# Substitutions in a minibinder against an archaeal NAC domain

The target was the NAC-A/B domain of the nascent polypeptide-associated complex protein from Methanothermobacter marburgensis.

Target sequence: PKQLKQMQRAMKQMGMDMKDLRGVEEVVIKLKKKEIIIKNPRVNVMDFMGQKTYQVTGKARECDLEAEV

Starting binder sequence: SALIDEFFRFMDKLRKNKERLGSIEGLEDVLRDIRRLIRKLKRAMEAIRRSGDTSPKARMLYHKNTIMHQVLIPMLIVLSAKLRKKRAAAAN

Here is the predicted structure of the unmutated complex.
């Protein structure tokens, strides 16, 4: 408990803002020839030095967008 | 634990020496430290998983390691991009 508060303080002092996004039903990553779909993921967002980073955790499936010729 | 103390020392050193982020050498040094910490964290989390220990103490340790990892990954990504830009600018 003490160390968790200390970590939060260290992050704040570095100008970091981290939170879990609630209610995310899915994340879709669209590639040129396929999609990666992650349903009911855990999504964490970090804002550091003006850049947002999204960390997505979950079971992914791939869907090919090009049918075989 | 020794790993969380190492994490705090890294964060404190970085906060007190922010000018290091303005140079190629400084960024290289900081990124080296980040990668070492990430490697140690991954090993520690794997060790807990392999041990099968589900006690509250082990779960709390795993949770702390997860948070530190979640902090370090964005730092690695952002600072790596900054280093790449600085190297490109120096080459011109």
């Amino acid at each position: 408990p003490k160390q968790l508060k200390q970590m939060q303080r260290a992050m704040k002092q570095m100008g970091m803002d981290m939170k879990d996004l609630r209610g995310v039903e899915e994340v879709v990553i669209k590639l040129k020839k396929k999609e990666i779909i992650i349903k009911n993921p855990r999504v964490n967002v970090m804002d550091f030095m003006g850049q947002k980073t999204y960390q997505v955790t979950g079971k992914a499936r791939e869907c090919d967008l090009e049918a075989e010729v | 634990s020794a790993l969380i103390d190492e994490f705090f020392r890294f964060m404190d050193k970085l906060r007190k020496n922010k000018e290091r982020l303005g140079s190629i050498e400084g960024l290289e040094d900081v990124l080296r430290d980040i990668r070492r910490l990430i490697r140690k964290l991954k090993r520690a989390m794997e060790a807990i998983r392999r041990s099968g220990d589900t006690s509250p103490k082990a779960r709390m340790l795993y949770h702390k390691n997860t948070i530190m990892h979640q902090v370090l990954i964005p730092m690695l990504i952002v600072l790596s991009a900054k280093l790449r830009k600085k190297r490109a600018a120096a080459a011109n």

All structures and binding outcomes were predicted by computation, and none was measured.

## Step 1: I4H

The predicted effect of I4H on binding was a loss. Binder I4, in helix 1, lay against target Q3, whereas histidine found no stable partner, and several other contacts shifted. An aliphatic side chain probably suited this spot better. The starting sequence remained the best design so far.

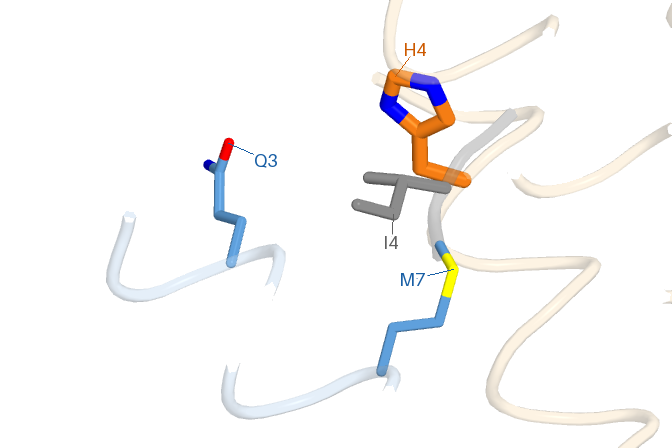
I4H is shown beside target Q3 and M7, with the old side chain gray, the new one orange and target residues blue. Throughout, dashed lines are the polar contacts of just the one model drawn; the discussion ignores those that don't recur across predictions.

## Step 2: K64N

With K64N in place, the binder was expected to bind about as well as before. In helix 3, asparagine preserved the lysine's hydrogen bond to target Q3 and its contact with target M7, suggesting that the positive charge was dispensable. The substitution was not kept.

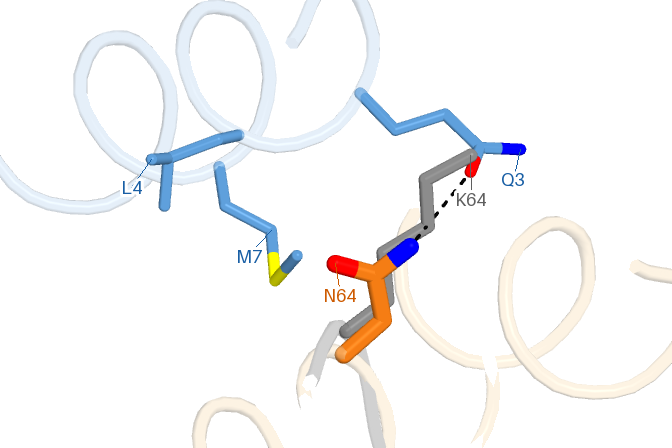
K64N is shown with target Q3, L4 and M7.

## Step 3: L14I/Q70V

The L14I/Q70V variant's modelled grip was looser than before. Isoleucine still met target M14, but valine only grazed the target and lacked the backbone hydrogen bond from binder Q70 to target Q55. Both new residues are β-branched, which helices tend to disfavor, though neither was tested alone. Both were dropped.

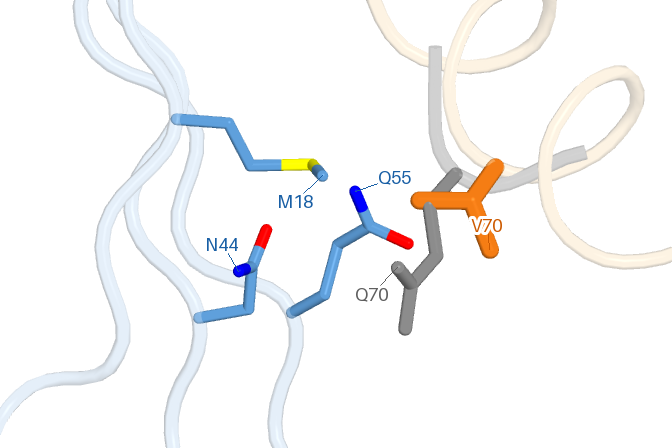
Q70V is shown with target M18, N44 and Q55.

## Step 4: M11L/L21Y

When M11L/L21Y was introduced, the predicted complex was weaker, and the pair was discarded. Binder M11 had nestled against target A10, M14 and M16, whereas leucine only brushed the first two. Tyrosine added faint contacts where binder L21 had no steady ones. Leucine's shorter reach was a possible cause.

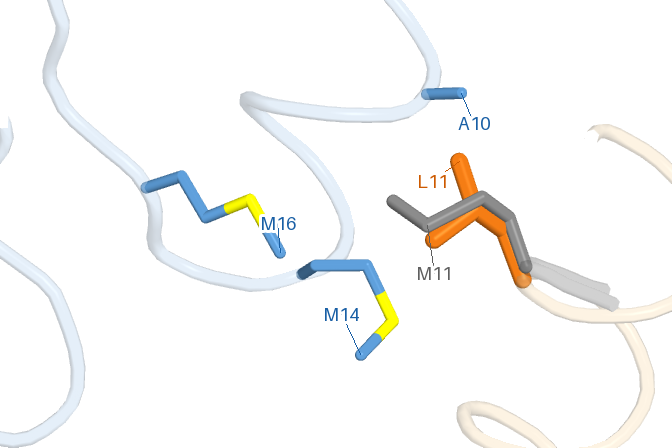
M11L is shown with target A10, M14 and M16.

## Step 5: F7W/F8L

Testing F7W/F8L raised computed binding, giving a new best design so far. Like the phenylalanines they replaced, tryptophan rested on target M7, and leucine on target Q6 and M7. Contact with target L4 passed from binder H63 to K64. These small differences did not explain the gain.

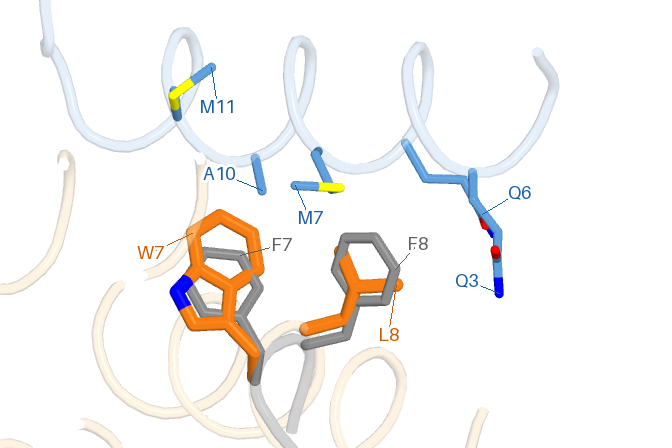
F7W/F8L is shown with target Q3, Q6, M7, A10 and M11.

## Step 6: M11F/K64W

The binding prediction for M11F/K64W was a loss, so neither substitution was kept. Phenylalanine retained the methionine's partners, while tryptophan lay against target Q3, L4 and M7 without the lysine's hydrogen bond to Q3. The missing bond or the added bulk may have outweighed new packing elsewhere.

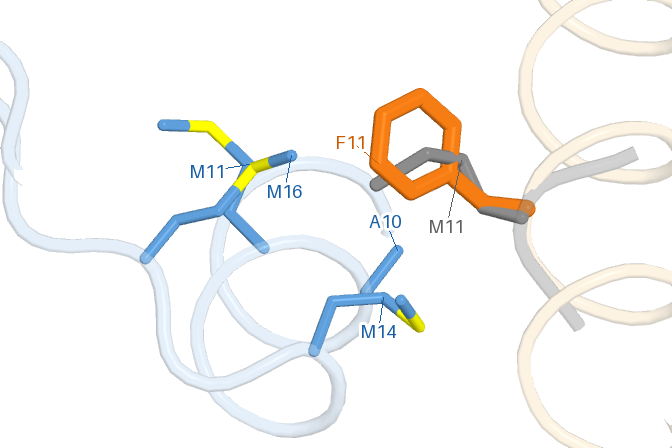
M11F is shown with target A10, M11, M14 and M16.

## Step 7: V71A

With V71A in place, the binder was predicted to bind worse. Valine touched target M11, M16, M18 and M46, but alanine reached only the first two, and binder Q70 lost its backbone bond to target Q55. Valine apparently helped fill this methionine-lined surface and was retained.

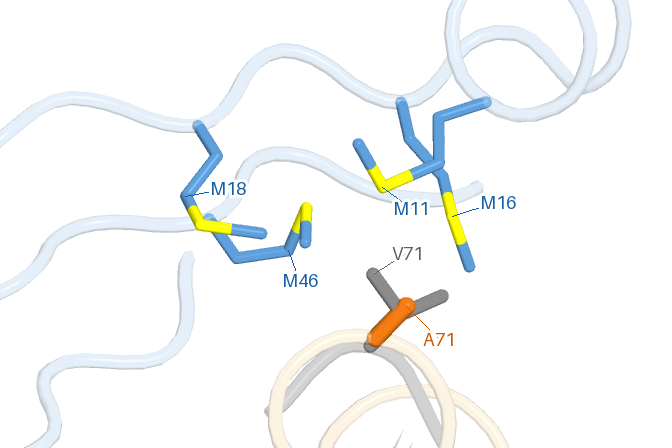
V71A is shown with target M11, M16, M18 and M46.

## Step 8: M75L/L79F

The M75L/L79F variant's predicted hold was about as tight as before. Leucine took over the methionine's contacts with target M16 and F48, while phenylalanine kept target F48 but lost M49. This patch seemed to tolerate an exchange of hydrophobic residues. The pair was not carried forward.

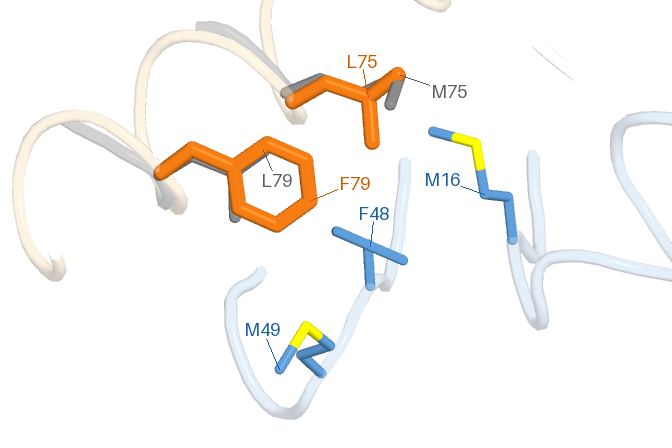
M75L/L79F is shown with target M16, F48 and M49.

## Step 9: W7F/I67V/I77T

When W7F/I67V/I77T was introduced, modelled affinity hardly changed, and the variant was set aside. Binder positions 7 and 67 still met target M7, and threonine gave up only a marginal contact with target T53. This hinted that tryptophan was not essential at position 7, although the reversal was not isolated.

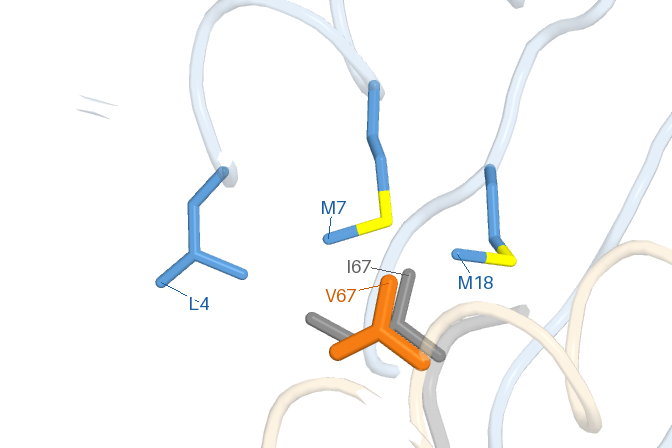
I67V is shown with target L4, M7 and M18.

## Step 10: L14A

On testing L14A, computed binding held steady. Alanine still reached target M14, although binder V71 lost target M18 and binder V78 lost target Q51. The larger leucine appeared to add little here, but it stayed in the best design so far.

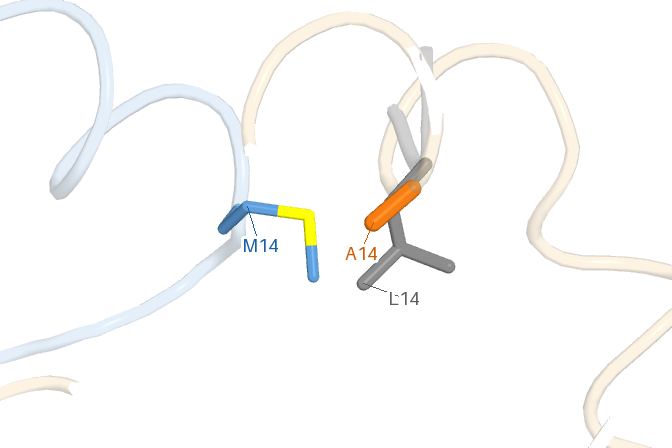
L14A is shown with target M14.

## Step 11: L14M/M68L

The binding prediction for L14M/M68L was essentially no change, and neither substitution was adopted. Binder position 14 stayed against target M14. Leucine at position 68 made fuller contact with target M7, but binder K64 lost its own contact there, possibly an even trade.

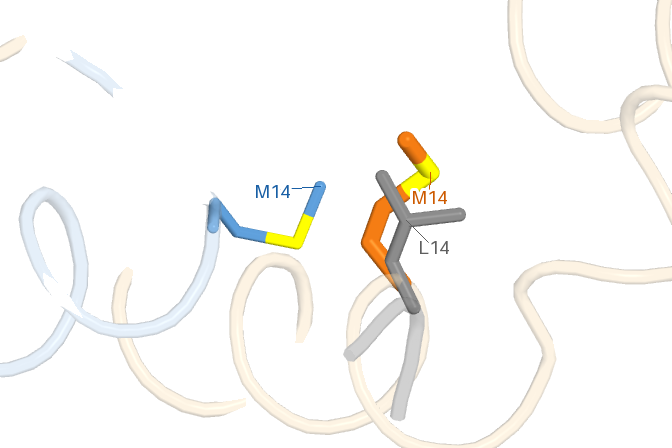
Binder substitution L14M is shown with target M14.

## Step 12: I4Q/L8N/P74H

With I4Q/L8N/P74H in place, weaker binding was predicted, and the variant was rejected. The polar replacements in helix 1 gave up packing against target Q3, Q6 and M7. Histidine covered more of the target's strands than proline had, hydrogen bonding to N44, T53 and Q55. Those bonds may not have repaid the lost packing or the cost of burying polar groups.

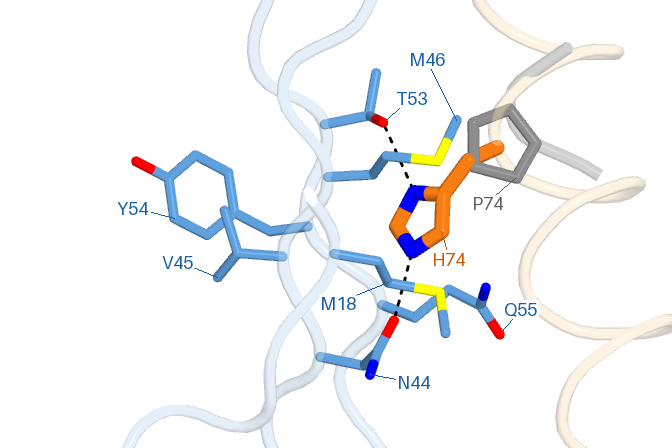
P74H is shown with target M18, N44, V45, M46, T53, Y54 and Q55.

## Step 13: Q70H

The Q70H variant's computed grip was much the same as before, so glutamine stayed. Histidine preserved the backbone hydrogen bond to target Q55 and also leaned against that residue. Together with step 3, this suggested that backbone placement mattered more than glutamine itself.

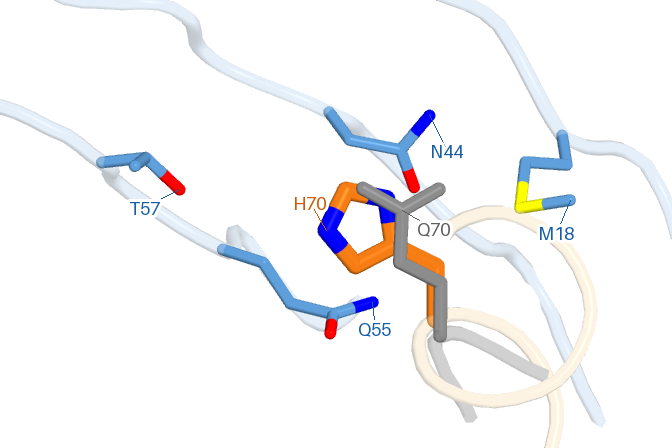
Q70H is shown with target M18, N44, Q55 and T57.

## Step 14: K82R

When K82R was introduced, the predicted strength of the complex was about the same. Lysine and arginine both only skimmed target M49, so this charge-preserving exchange probably had little to act on. It was not kept.

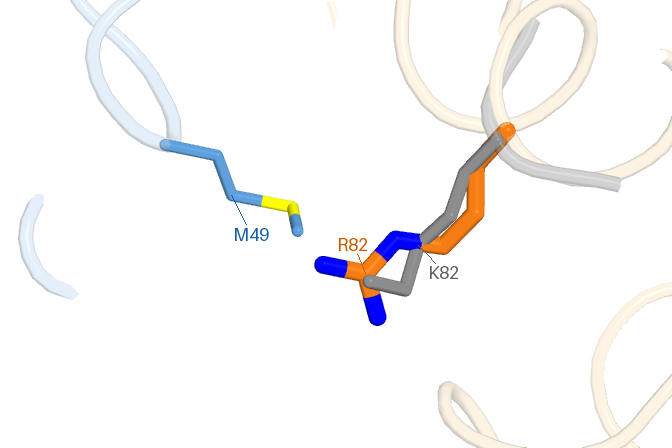
K82R is shown with target M49.

## Step 15: L21W/M68A/P74G

Testing L21W/M68A/P74G raised modelled binding, and all three substitutions entered the best design so far. Binder L21 had scarcely reached target M49, whereas tryptophan lay across target M14, F48 and M49. Position 68 remained marginal, and glycine largely gave up the proline's packing against target M46, T53 and Q55. Binder S1 and D5 gained hydrogen bonds to target Q3. Covering nonpolar surface with the large indole ring plausibly helped, but no variant separated the three effects.

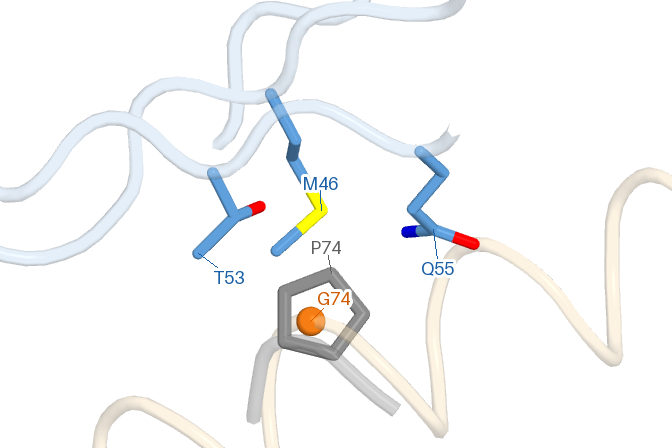
P74G is shown with target M46, T53 and Q55.

## Step 16: L14A

The binding prediction for L14A in this background was a slight gain, and it was carried forward. Alanine made only glancing contact with target M14, and binder W21 also withdrew from that residue, but binder K18 gained a hydrogen bond to its backbone. Since L14A was neutral in step 10, the small benefit may have depended on the substitutions added in step 15.

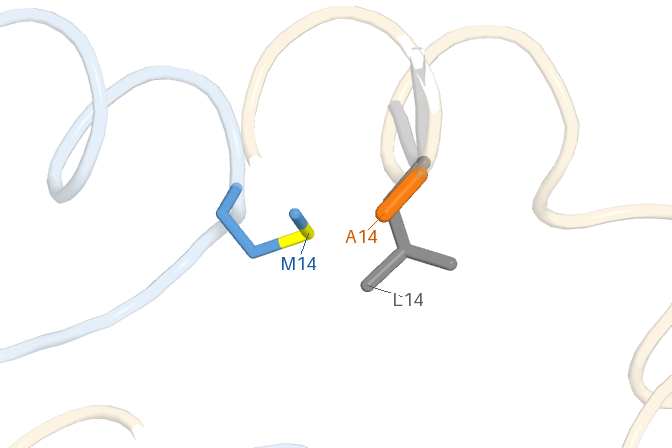
L14A is shown with target M14.

## Step 17: D5L

With D5L in place, the binder was expected to bind about equally well, and aspartate was retained. The hydrogen bonds from binder D5 and the S1 backbone to target Q3 both disappeared. They probably contributed little, as is common for bonds that compete with water.

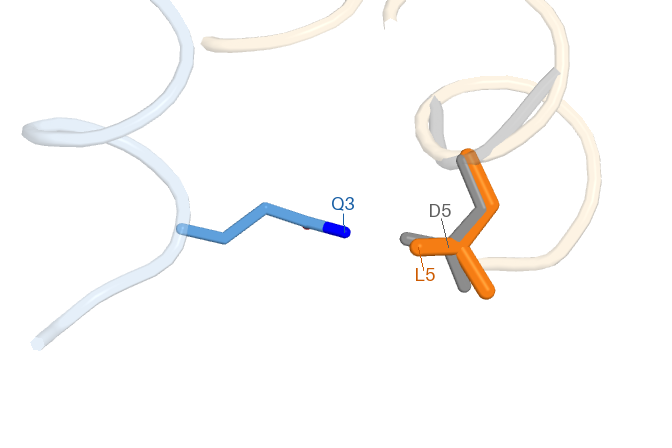
D5L is shown with target Q3.

## Step 18: M11Y/R15N/V78W

The M11Y/R15N/V78W variant's predicted grip was far looser than before, and it was discarded. Tyrosine traded target M16 for target M11, asparagine lost the arginine's contact with target Q13, and tryptophan kept the valine's partners. Binder K18 also lost its bond to the target M14 backbone. The bulky rings may have disturbed the fit, but no single substitution could be blamed.

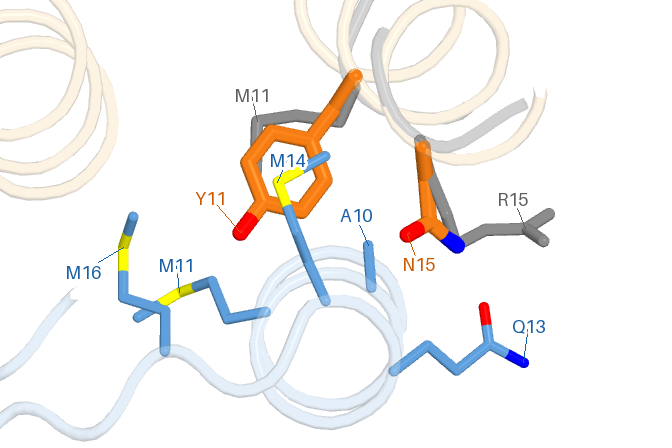
M11Y/R15N is shown with target A10, M11, Q13, M14 and M16.

## The best design and what the predictions favored

The best design came from step 16 and carried F7W/F8L/L14A/L21W/M68A/P74G. Its predicted binding was far better than that of the start, and its interface was modelled with confidence.

Final binder sequence: SALIDEWLRFMDKARKNKERWGSIEGLEDVLRDIRRLIRKLKRAMEAIRRSGDTSPKARMLYHKNTIAHQVLIGMLIVLSAKLRKKRAAAAN

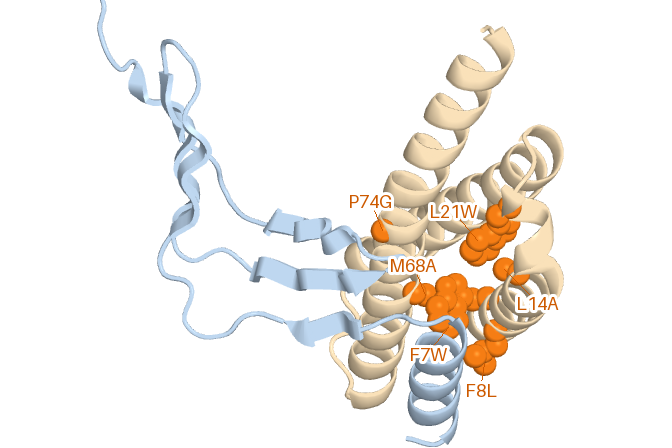
The final complex is shown with the target pale blue, the binder pale orange and side chains that differ from the start as orange spheres.

The predictions favored a largely hydrophobic face on binder helices 1 and 3, matched to the target's many methionines. Binder I4, W7, L8 and I67 gathered around target M7, while binder M11 and V71 together covered target A10, M11, M14, M16 and M18. Single substitutions supported an aliphatic residue at position 4 and more bulk than alanine at 71. Flexible methionine seemed preferred at 11, although its replacements were never tested alone.

Around target F48 and M49, the favored design placed nonpolar residues at binder positions 21, 75, 78 and 79, combining a large aromatic at 21 with small residues at 14, 68 and 74. Binder positions 64 and 70 accepted other polar residues that preserved the hydrogen bonds to target Q3 and Q55.

The predictions argued against histidine at binder position 4 and alanine at 71. Less directly, they argued against a polar residue at 8, leucine or aromatics at 11, tryptophan at 64 and valine at 70. Extra hydrogen bonds or added bulk did not reliably improve predicted binding.